Our target is a STAS protein (sulfate transporter/antisigma-factor antagonist) from Methylomonas, or possibly one domain of it. The site we are looking at combines largely hydrophobic helical surfaces with neighboring loops, and the binder is an antibody Fv.

Here is the target: MSFETKIESGILYIKISGRFDFSLHKEFRDASNQFVPDIKKIEVDLSKTDYLDSSALGMLLILRDKAAGNKDAVVIKGATADVKKILQIANFDKLFTVS

And here is the starting design: VH: EVQLQQSGPELEKPGASVKISCMASGYTFTRANMNWVKQSNGKSLEWIGNIYLDTGNTRYNQKFKDKATLTVDKSSSTAYMQLKSLTSEDSAVYYCARERLWPPYLGVLDYWGQGTSVTVSS VL: DIVMTQSPATLSVTPGDRVSLSCRASQSIGRFLHWYQQKSHESPRLLIKYGTESGIPSRFSGSGSGSDFTLSINSVEPEDVGVYYCQNGLGAVFTFGSGTKLEIK

Modelled complex:
């Protein structure tokens, strides 16, 4: 399981490998605090995410709140079929750009 | 048929501990979380926490973090909740409830045990 | 924690009535709102999941999303007497409303 962040060209990149659950709450909070006015976009890469739970969905909603509800400011990328089904049940395509 | 069979009623003294069991049948035990819910005064429902039955990983409501300990025995398909340092405020009915992970019903408590009454005397 | 507010606290009805029970979340929870029925001396039972799915029996239906949700019973039966709870299923902590008691006049 790993949690990686970087900022490049005004974009905050977050990559989560393995389980996306409450054990990552500190790392995720620290990453979300890097979203300052100079950051135009957040990209959350779930391509190596095997699993997520209800706390992970709540953490993703914190990013949307920091982006003032702008659905195009937060992009969720690369979700596997199982993870994508969870995001669809949550109506995250109405709250985030999901690709 | 999914069934969650809880252990029987408990009458305890203040300061004691109690361990409630919840034995599951009729589904793949490790494809679920087990949640625990306290019902006070026959009405008020409070989520205590859950345990991922495959890994034993737990998540607690902060109100119960120092009160409840959730464990699992995969070989017997049984989840447990221990309540410590009992007071009269712990007198309630306690339920186990399944949260299905495959296919996922995150946050949905789809089957409930029959409840275990805990009474803490003065 | 997300506070779940249910209204009314008690609803007295006649069999055959169409009724609606309200549940409001203190912040948006998307579709992660679930309804439970608890009859006297029984455990809660899942009735509706994800806010809008039809219940069993089919006279129960849910509507709403975000923070405002409704449970509808299109023709109340005497067996529907009990308490109805909404539950937030999103985030780190699940929370329940205080319940709506449904009773027959």
């Amino acid at each position: 399981m790993s949690f990686e962040t970087k900022i490049e060209s005004g974009i905050l990149y977050i990559k989560i490998s393995g389980r996306f659950d409450f054990s990552l709450h500190k790392e995720f909070r620290d990453a979300s605090n890097q979203f300052v006015p100079d950051i135009k976009k957040i990209e959350v890469d779930l391509s190596k995410t095997d699993y997520l739970d209800s706390s992970a969905l709540g953490m993703l909603l914190i990013l949307r709140d920091k982006a003032a509800g702008n659905k195009d400011a937060v992009v969720i990328k690369g979700a596997t079929a199982d993870v994508k089904k969870i995001l669809q049940i949550a109506n995250f395509d109405k709250l985030f750009t999901v690709s | 048929e999914v069934q969650l069979q809880q252990s029987g009623p408990e009458l305890e003294k203040p300061g004691a501990s109690v361990k409630i069991s919840c034995m599951a049948s009729g589904y793949t035990f490790t494809r679920a979380n087990m949640n625990w819910v306290k019902q006070s005064n026959g009405k008020s429902l409070e989520w205590i926490g859950n345990i991922y039955l495959d890994t034993g990983n737990t998540r607690y409501n902060q109100k119960f973090k120092d009160k409840a300990t959730l464990t699992v025995d995969k070989s017997s398909s049984t989840a447990y909740m221990q309540l410590k340092s009992l007071t009269s405020e712990d007198s309630a009915v306690y339920y186990c409830a399944r949260e299905r992970l495959w296919p996922p019903y995150l946050g949905v408590l789809d089957y409930w045990g029959q409840g275990t009454s805990v009474t803490v005397s003065s | 924690d997300i506070v779940m507010t249910q209204s009314p606290a008690t609803l007295s009805v006649t069999p055959g009535d169409r009724v609606s029970l309200s549940c409001r979340a203190s912040q948006s929870i998307g579709r992660f709102l679930h309804w439970y029925q608890q009859k006297s001396h029984e455990s809660p039972r899942l009735l509706i999941k994800y806010g809008t799915e039809s219940g069993i029996p089919s006279r129960f239906s849910g509507s709403g999303s975000g923070s405002d949700f409704t449970l509808s019973i299109n023709s109340v039966e005497p067996e529907d007497v009990g308490v109805y709870y909404c539950q937030n299923g999103l985030g780190a902590v699940f929370t329940f409303g205080s319940g709506t008691k449904l009773e027959i006049k």

HC and LC mark the binder's heavy and light chains, each numbered sequentially. At the outset, HC Arg59 forms a salt bridge with target Asp53, LC Gly91 hydrogen-bonds to target Ser54, and hydrophobic side chains cover target Leu57, Ile86 and Ile89. None of these binders has been made or tested, so every structure and outcome is a computed prediction.

## Design 1: LC G30L

LC G30L is likely beneficial for binding, relative to the starting design. The glycine, in CDR-L1, has no lasting contact with the target, whereas leucine reaches target Leu61 and Leu95. Covering that hydrophobic patch probably outweighs a lost contact between HC Leu106 and target Leu52. We carry this mutation forward.

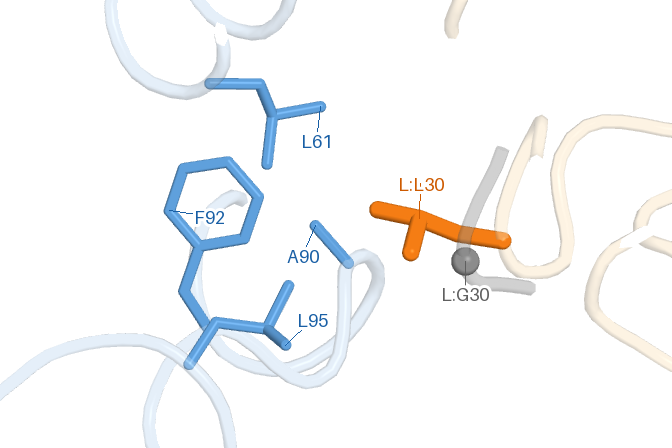
LC G30L beside target Leu61, Ala90, Phe92 and Leu95, with the old side chain gray, the new one orange and the target's residues blue. The close-ups each come from a single predicted structure, whose polar contacts are dashed; the text counts only contacts that most of the models share.

## Design 2: LC F32V

The LC F32V form is predicted to perform on a par with the best design so far. In CDR-L1, valine keeps phenylalanine's contact with target Ala90 but gives up Leu57, which HC Leu106 picks up. Other packing appears while the HC Arg59 salt bridge and some hydrogen bonds vanish, so gains and losses may cancel. Phenylalanine stays.

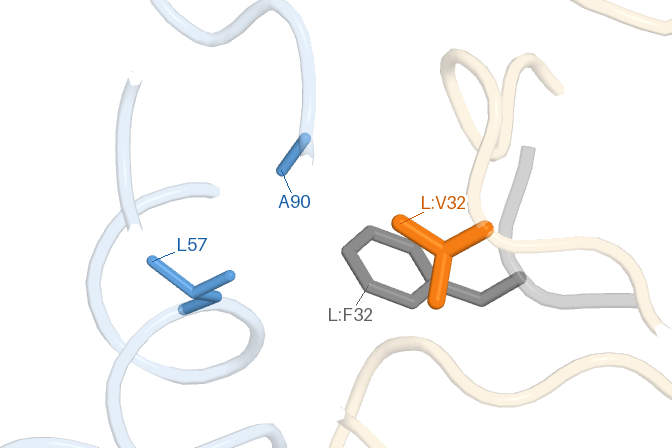
LC F32V with target Leu57 and Ala90.

## Design 3: HC L106F and LC A92L

In terms of predicted binding, HC L106F with LC A92L is a step backward from the best design so far. In CDR-H3, phenylalanine adds target Ser54 and Leu57 to leucine's contacts with Asp53 and Ile86. In CDR-L3, the new leucine keeps target Phe22 and adds Ser55. However, HC Arg59 loses its salt bridge and hydrogen bond, perhaps displaced by the added bulk. We keep neither mutation.

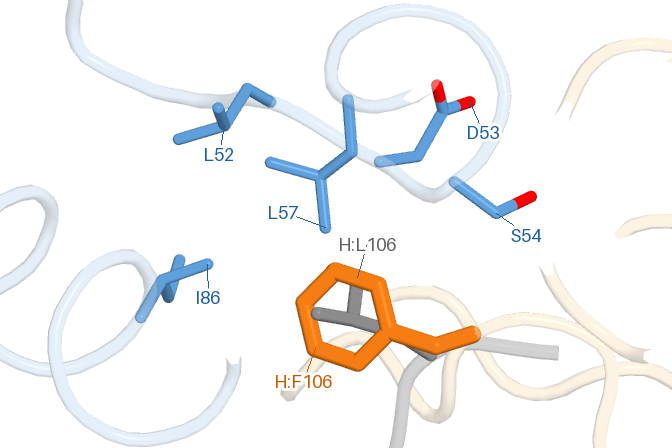
HC L106F among target Leu52, Asp53, Ser54, Leu57 and Ile86.

## Design 4: LC G91P

Against the best design so far, LC G91P likely loses heavily on binding. This CDR-L3 glycine hydrogen-bonds to target Ser54 through its backbone. The variant cannot be placed reliably on the target, so we can only infer that proline's rigid ring distorts the backbone those bonds need.

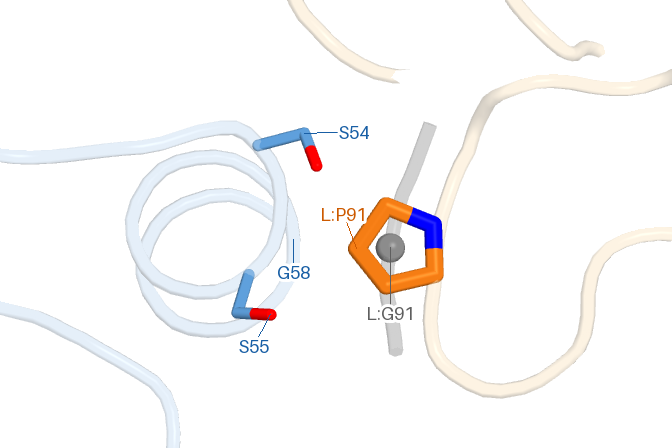
LC G91P near target Ser54, Ser55 and Gly58.

## Design 5: HC R59Y and LC F94G

HC R59Y with LC F94G is likely very detrimental to binding, relative to the best design so far. The CDR-H2 arginine pairs with target Asp53, hydrogen-bonds to Ser55 and touches Phe22, while the CDR-L3 phenylalanine rests against target Ser54. No dependable pose emerges. Losing either the charge or the ring could be responsible.

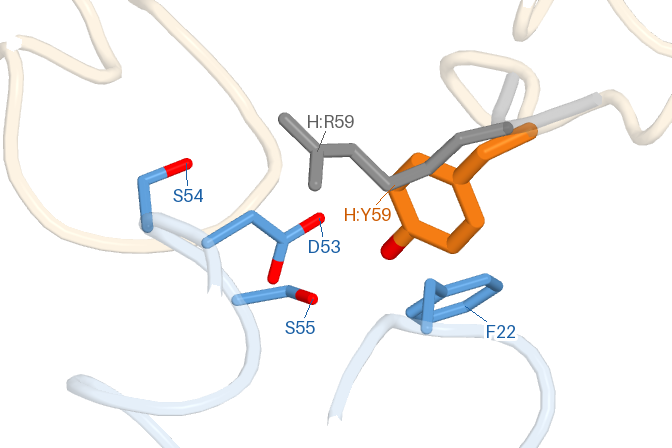
HC R59Y laid onto the earlier design's pose, with target Phe22, Asp53, Ser54 and Ser55.

## Design 6: HC L106F and LC F32Y

The form with HC L106F and LC F32Y is predicted to perform far worse than the best design so far. The leucine contacts target Asp53 and Ile86, and LC Phe32 contacts target Leu57 and Ala90. Enlarging both may crowd the interface, though the new arrangement is too uncertain to tell.

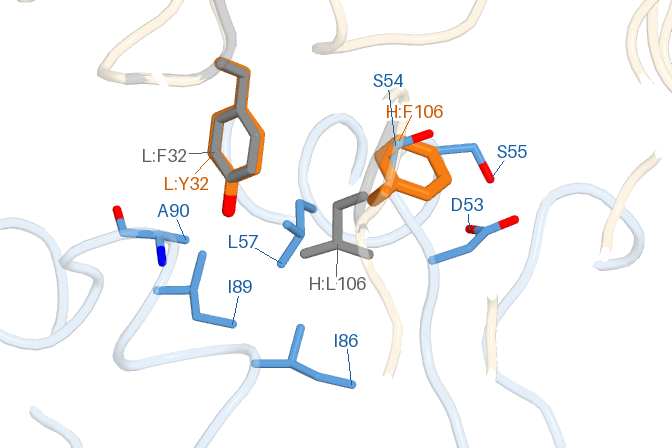
HC L106F and LC F32Y laid onto the earlier design's pose, near target Asp53, Leu57, Ile86 and Ala90.

## Design 7: HC R59G and LC L30I

For predicted binding, HC R59G with LC L30I is a large step backward from the best design so far. Glycine cannot form the salt bridge to target Asp53, and isoleucine reshapes the side chain facing target Leu61 and Leu95. The missing arginine is the more plausible cause, but we have paired mutations and no trustworthy pose.

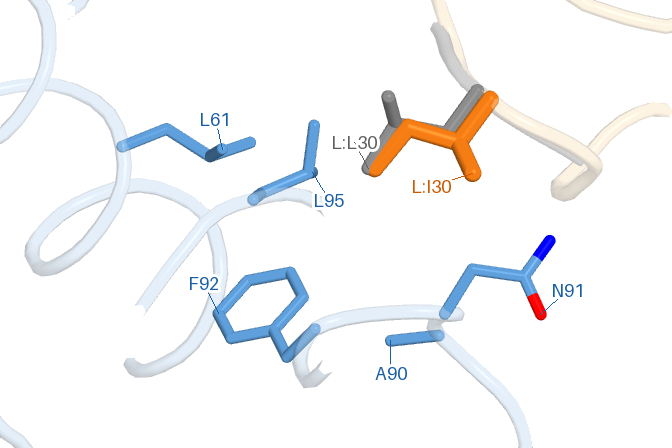
LC L30I with target residues including Leu61, Phe92 and Leu95.

## Design 8: HC L101V and LC A92F

Against the best design so far, HC L101V with LC A92F likely wins on binding by a wide margin. In CDR-H3, valine simply preserves leucine's contact with target Tyr51. On the light chain, alanine reaches only target Phe22, but phenylalanine also meets His25, Ser55, Met59 and Ile62. Next door, LC Gly91 gains a backbone hydrogen bond to target Ser55. The ring filling a mostly hydrophobic pocket is an appealing explanation, although neither mutation is tried alone. Both go forward.

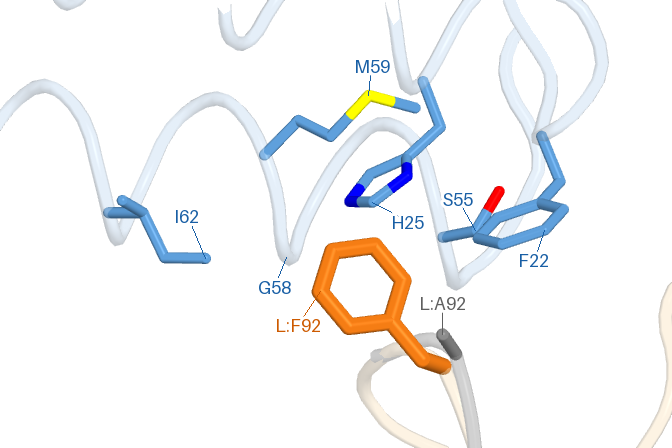
LC A92F among target Phe22, His25, Ser55, Gly58, Met59 and Ile62.

## Design 9: LC F32W

LC F32W is likely to be strongly detrimental to binding, compared with the best design so far. Phenylalanine now touches target Leu57, Ile89 and Ala90. Tryptophan, despite its size, loses Ile89, and HC Leu106 comes off target Leu57. That suggests the bigger ring fits poorly here.

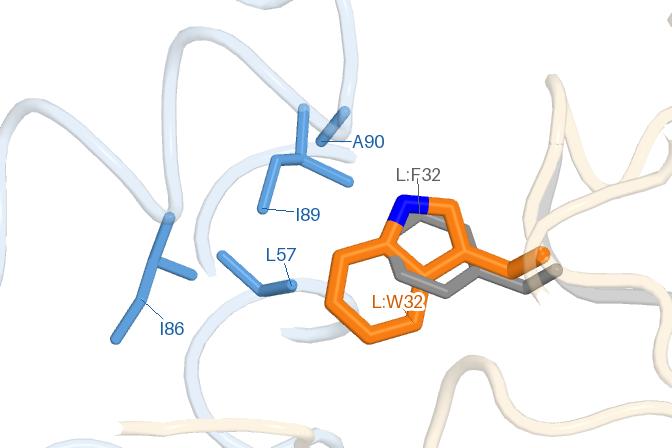
LC F32W beside target Leu57, Ile86, Ile89 and Ala90.

## Design 10: HC V101D

The HC V101D form is expected to perform worse than the best design so far. Valine lies against target Tyr51, while aspartate finds no stable partner. Presumably a carboxylate prefers water to that aromatic surface.

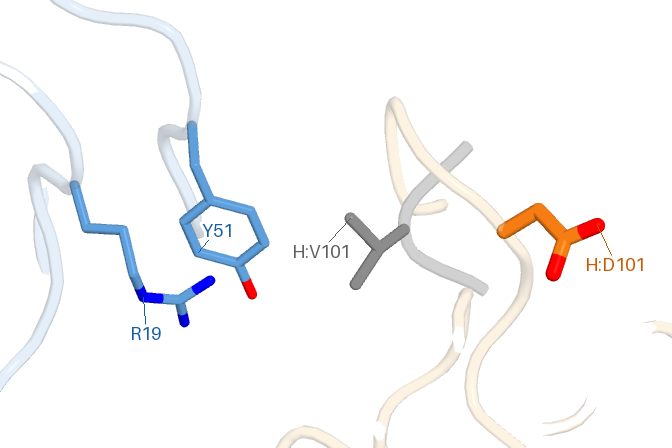
HC V101D with target Arg19 and Tyr51.

## Design 11: HC W102K and LC G89S

In modelled binding, HC W102K with LC G89S is a step back from the best design so far. The CDR-H3 tryptophan grazes target Asp82, and lysine makes no lasting contact. In CDR-L3, serine turns glycine's faint contact with target Ser54 into a backbone hydrogen bond, but LC Gly91 loses one to the same residue. That may be an unhelpful trade, though CDR-H3 packing shifts too, and either mutation could be at fault.

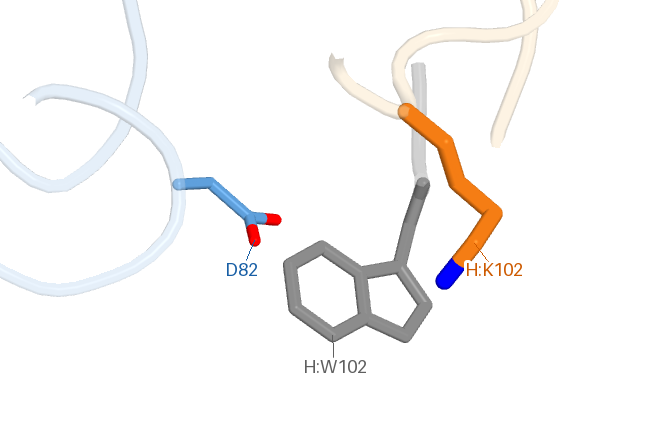
HC W102K near target Asp82.

## Design 12: HC L106V

Against the best design so far, HC L106V likely wins on binding. Leucine touches target Asp53, Leu57 and Ile86, whereas valine touches Ser54 and Ile86. Nearby, HC Pro104 gains target Asp82. The shorter side chain may let CDR-H3 settle more comfortably against the helix. We carry valine forward.

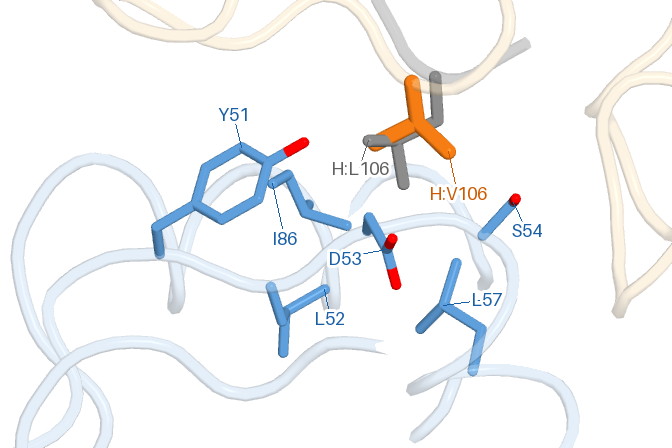
HC L106V with target residues including Asp53, Ser54, Leu57 and Ile86.

## Design 13: LC G91T

LC G91T is likely detrimental to binding, relative to the best design so far. Threonine retains glycine's backbone hydrogen bonds with target Ser54 and Ser55 and even adds contact with Gly58, so the contacts don't explain the loss. Perhaps this backbone shape comes more easily to glycine.

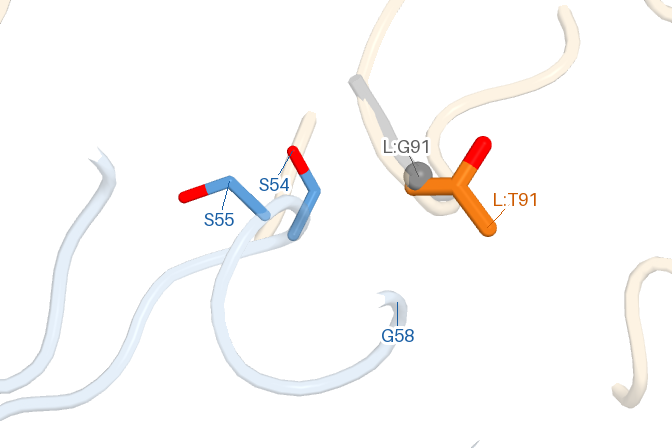
LC G91T beside target Ser54, Ser55 and Gly58.

## Design 14: LC F94E

The LC F94E form is predicted to perform much worse than the best design so far. Phenylalanine sits against target Ser54, which glutamate only brushes. The mutation probably uncovers the hydrogen bonds there, and it may also bring a negative charge near target Asp53.

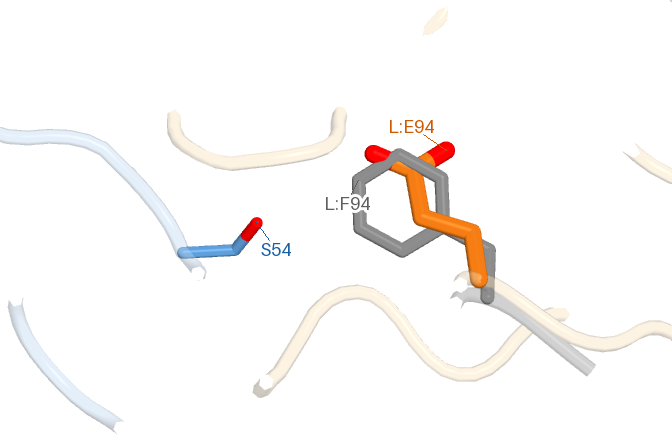
LC F94E with target Ser54.

## Design 15: HC V101R and LC F32M

For computed binding, HC V101R with LC F32M is a step backward from the best design so far. Arginine keeps valine's contact with target Tyr51 but puts a positive charge near Arg19. Methionine holds target Leu57 and Ala90 but lets go of Ile89. Repulsion, poorer packing or both may outweigh gains that include a salt bridge from HC Asp54 to target Arg19.

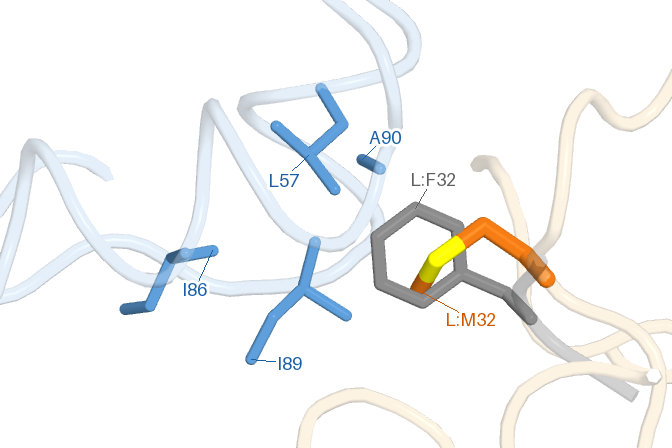
LC F32M near target Leu57, Ile86, Ile89 and Ala90.

## Design 16: LC R31S

Against the best design so far, LC R31S likely ties on binding. This CDR-L1 arginine leans on target Ile89, and serine instead hydrogen-bonds to that residue's backbone. One interaction seems to substitute for the other, and we stay with arginine.

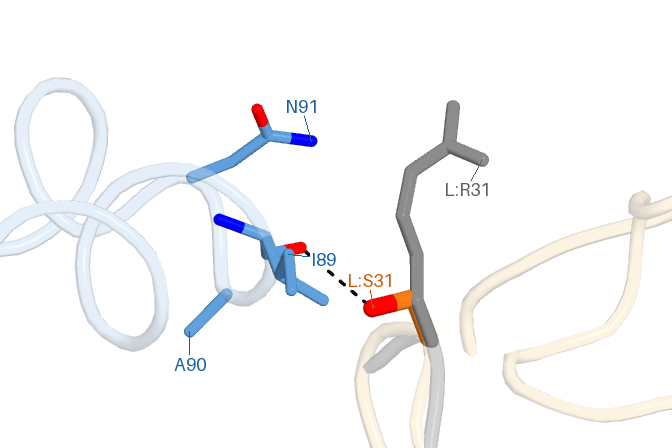
LC R31S beside target Ile89, Ala90 and Asn91.

## Design 17: LC G89M

LC G89M is likely very harmful to binding, relative to the best design so far. Both residues only skim target Ser54, so the effect looks indirect. HC Arg59 loses its hydrogen bond to target Ser54 and its contact with Ser55, and HC Pro104 leaves target Tyr51. Methionine's bulk may push the binder's own loops out of place.

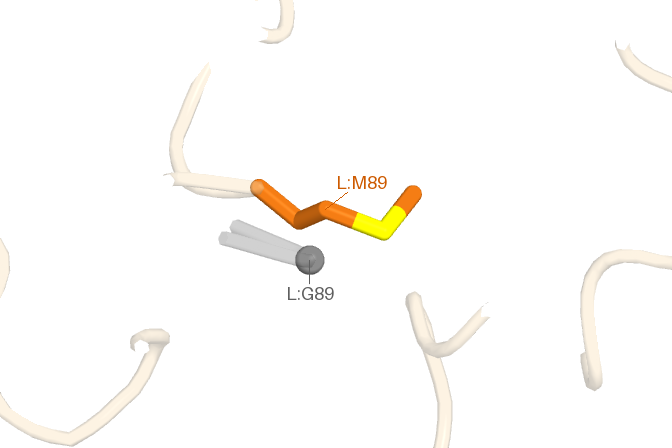
LC G89M, with no target residue close enough to be drawn.

## Design 18: HC R59S and LC F92Y

The form with HC R59S and LC F92Y is expected to perform far worse than the best design so far. Serine gives up arginine's interactions with target Asp53, Ser54 and Ser55, and scarcely reaches Phe22. Tyrosine gains a hydrogen bond to target His25 but loses Ile62. The missing salt bridge is a natural suspect, though we cannot separate the two effects.

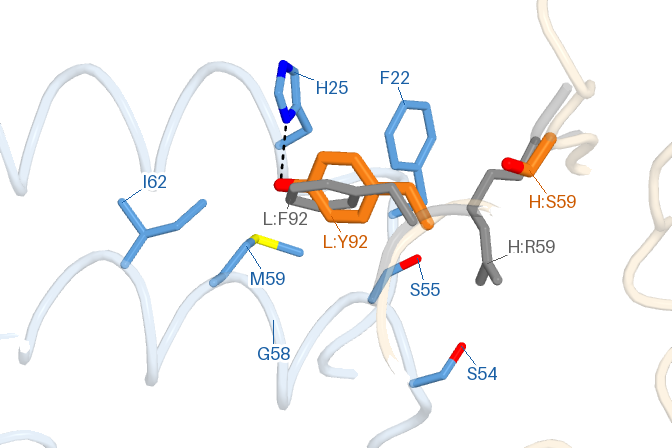
LC F92Y and HC R59S with target residues including Phe22, His25, Ser54, Ser55 and Ile62.

## What the predictions favor

The best design overall is design 12, which carries HC L101V, HC L106V, LC G30L and LC A92F. It is predicted to bind far better than the starting design, and its interface is modelled with confidence.

Here is its sequence: VH: EVQLQQSGPELEKPGASVKISCMASGYTFTRANMNWVKQSNGKSLEWIGNIYLDTGNTRYNQKFKDKATLTVDKSSSTAYMQLKSLTSEDSAVYYCARERVWPPYVGVLDYWGQGTSVTVSS VL: DIVMTQSPATLSVTPGDRVSLSCRASQSILRFLHWYQQKSHESPRLLIKYGTESGIPSRFSGSGSGSDFTLSINSVEPEDVGVYYCQNGLGFVFTFGSGTKLEIK

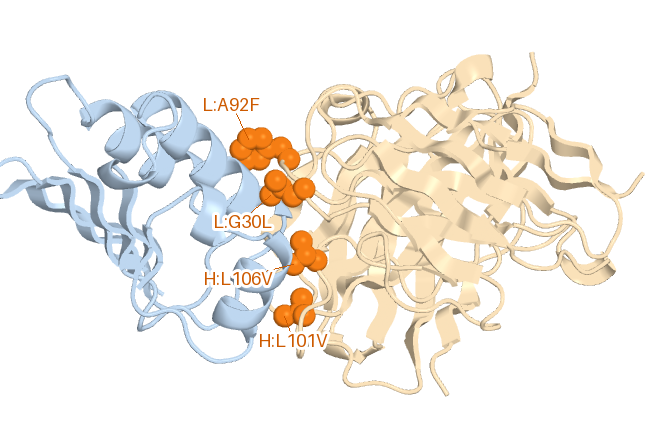
The whole final complex, with the target pale blue, the binder pale orange and the side chains that differ from the start as orange spheres.

So what does this target want? At the center, the predictions favor a polar grip on target Asp53, Ser54 and Ser55. HC Arg59 supplies the positive charge, LC Gly91 supplies backbone hydrogen bonds, and LC Phe94 lays a ring alongside. Every design that replaces the arginine fares far worse, though each also carries a second mutation.

Around that center, they favor hydrophobic side chains sized to their places. That means leucine at LC 30 for target Leu95, a compact valine at HC 106 for target Ile86, and a nonpolar residue at HC 101 for target Tyr51. It probably also means phenylalanine at LC 92, among target Phe22, Met59 and Ile62. There is some freedom at LC 31, where serine matches arginine, and at LC 32, where valine matches phenylalanine in an early design.

Finally, the predictions argue against replacing the glycines at LC 89 and LC 91, against tryptophan at LC 32, and against acidic residues at HC 101 and LC 94. On the weaker evidence of paired mutations, they also disfavor phenylalanine at HC 106 and a positive charge at HC 101, beside target Arg19.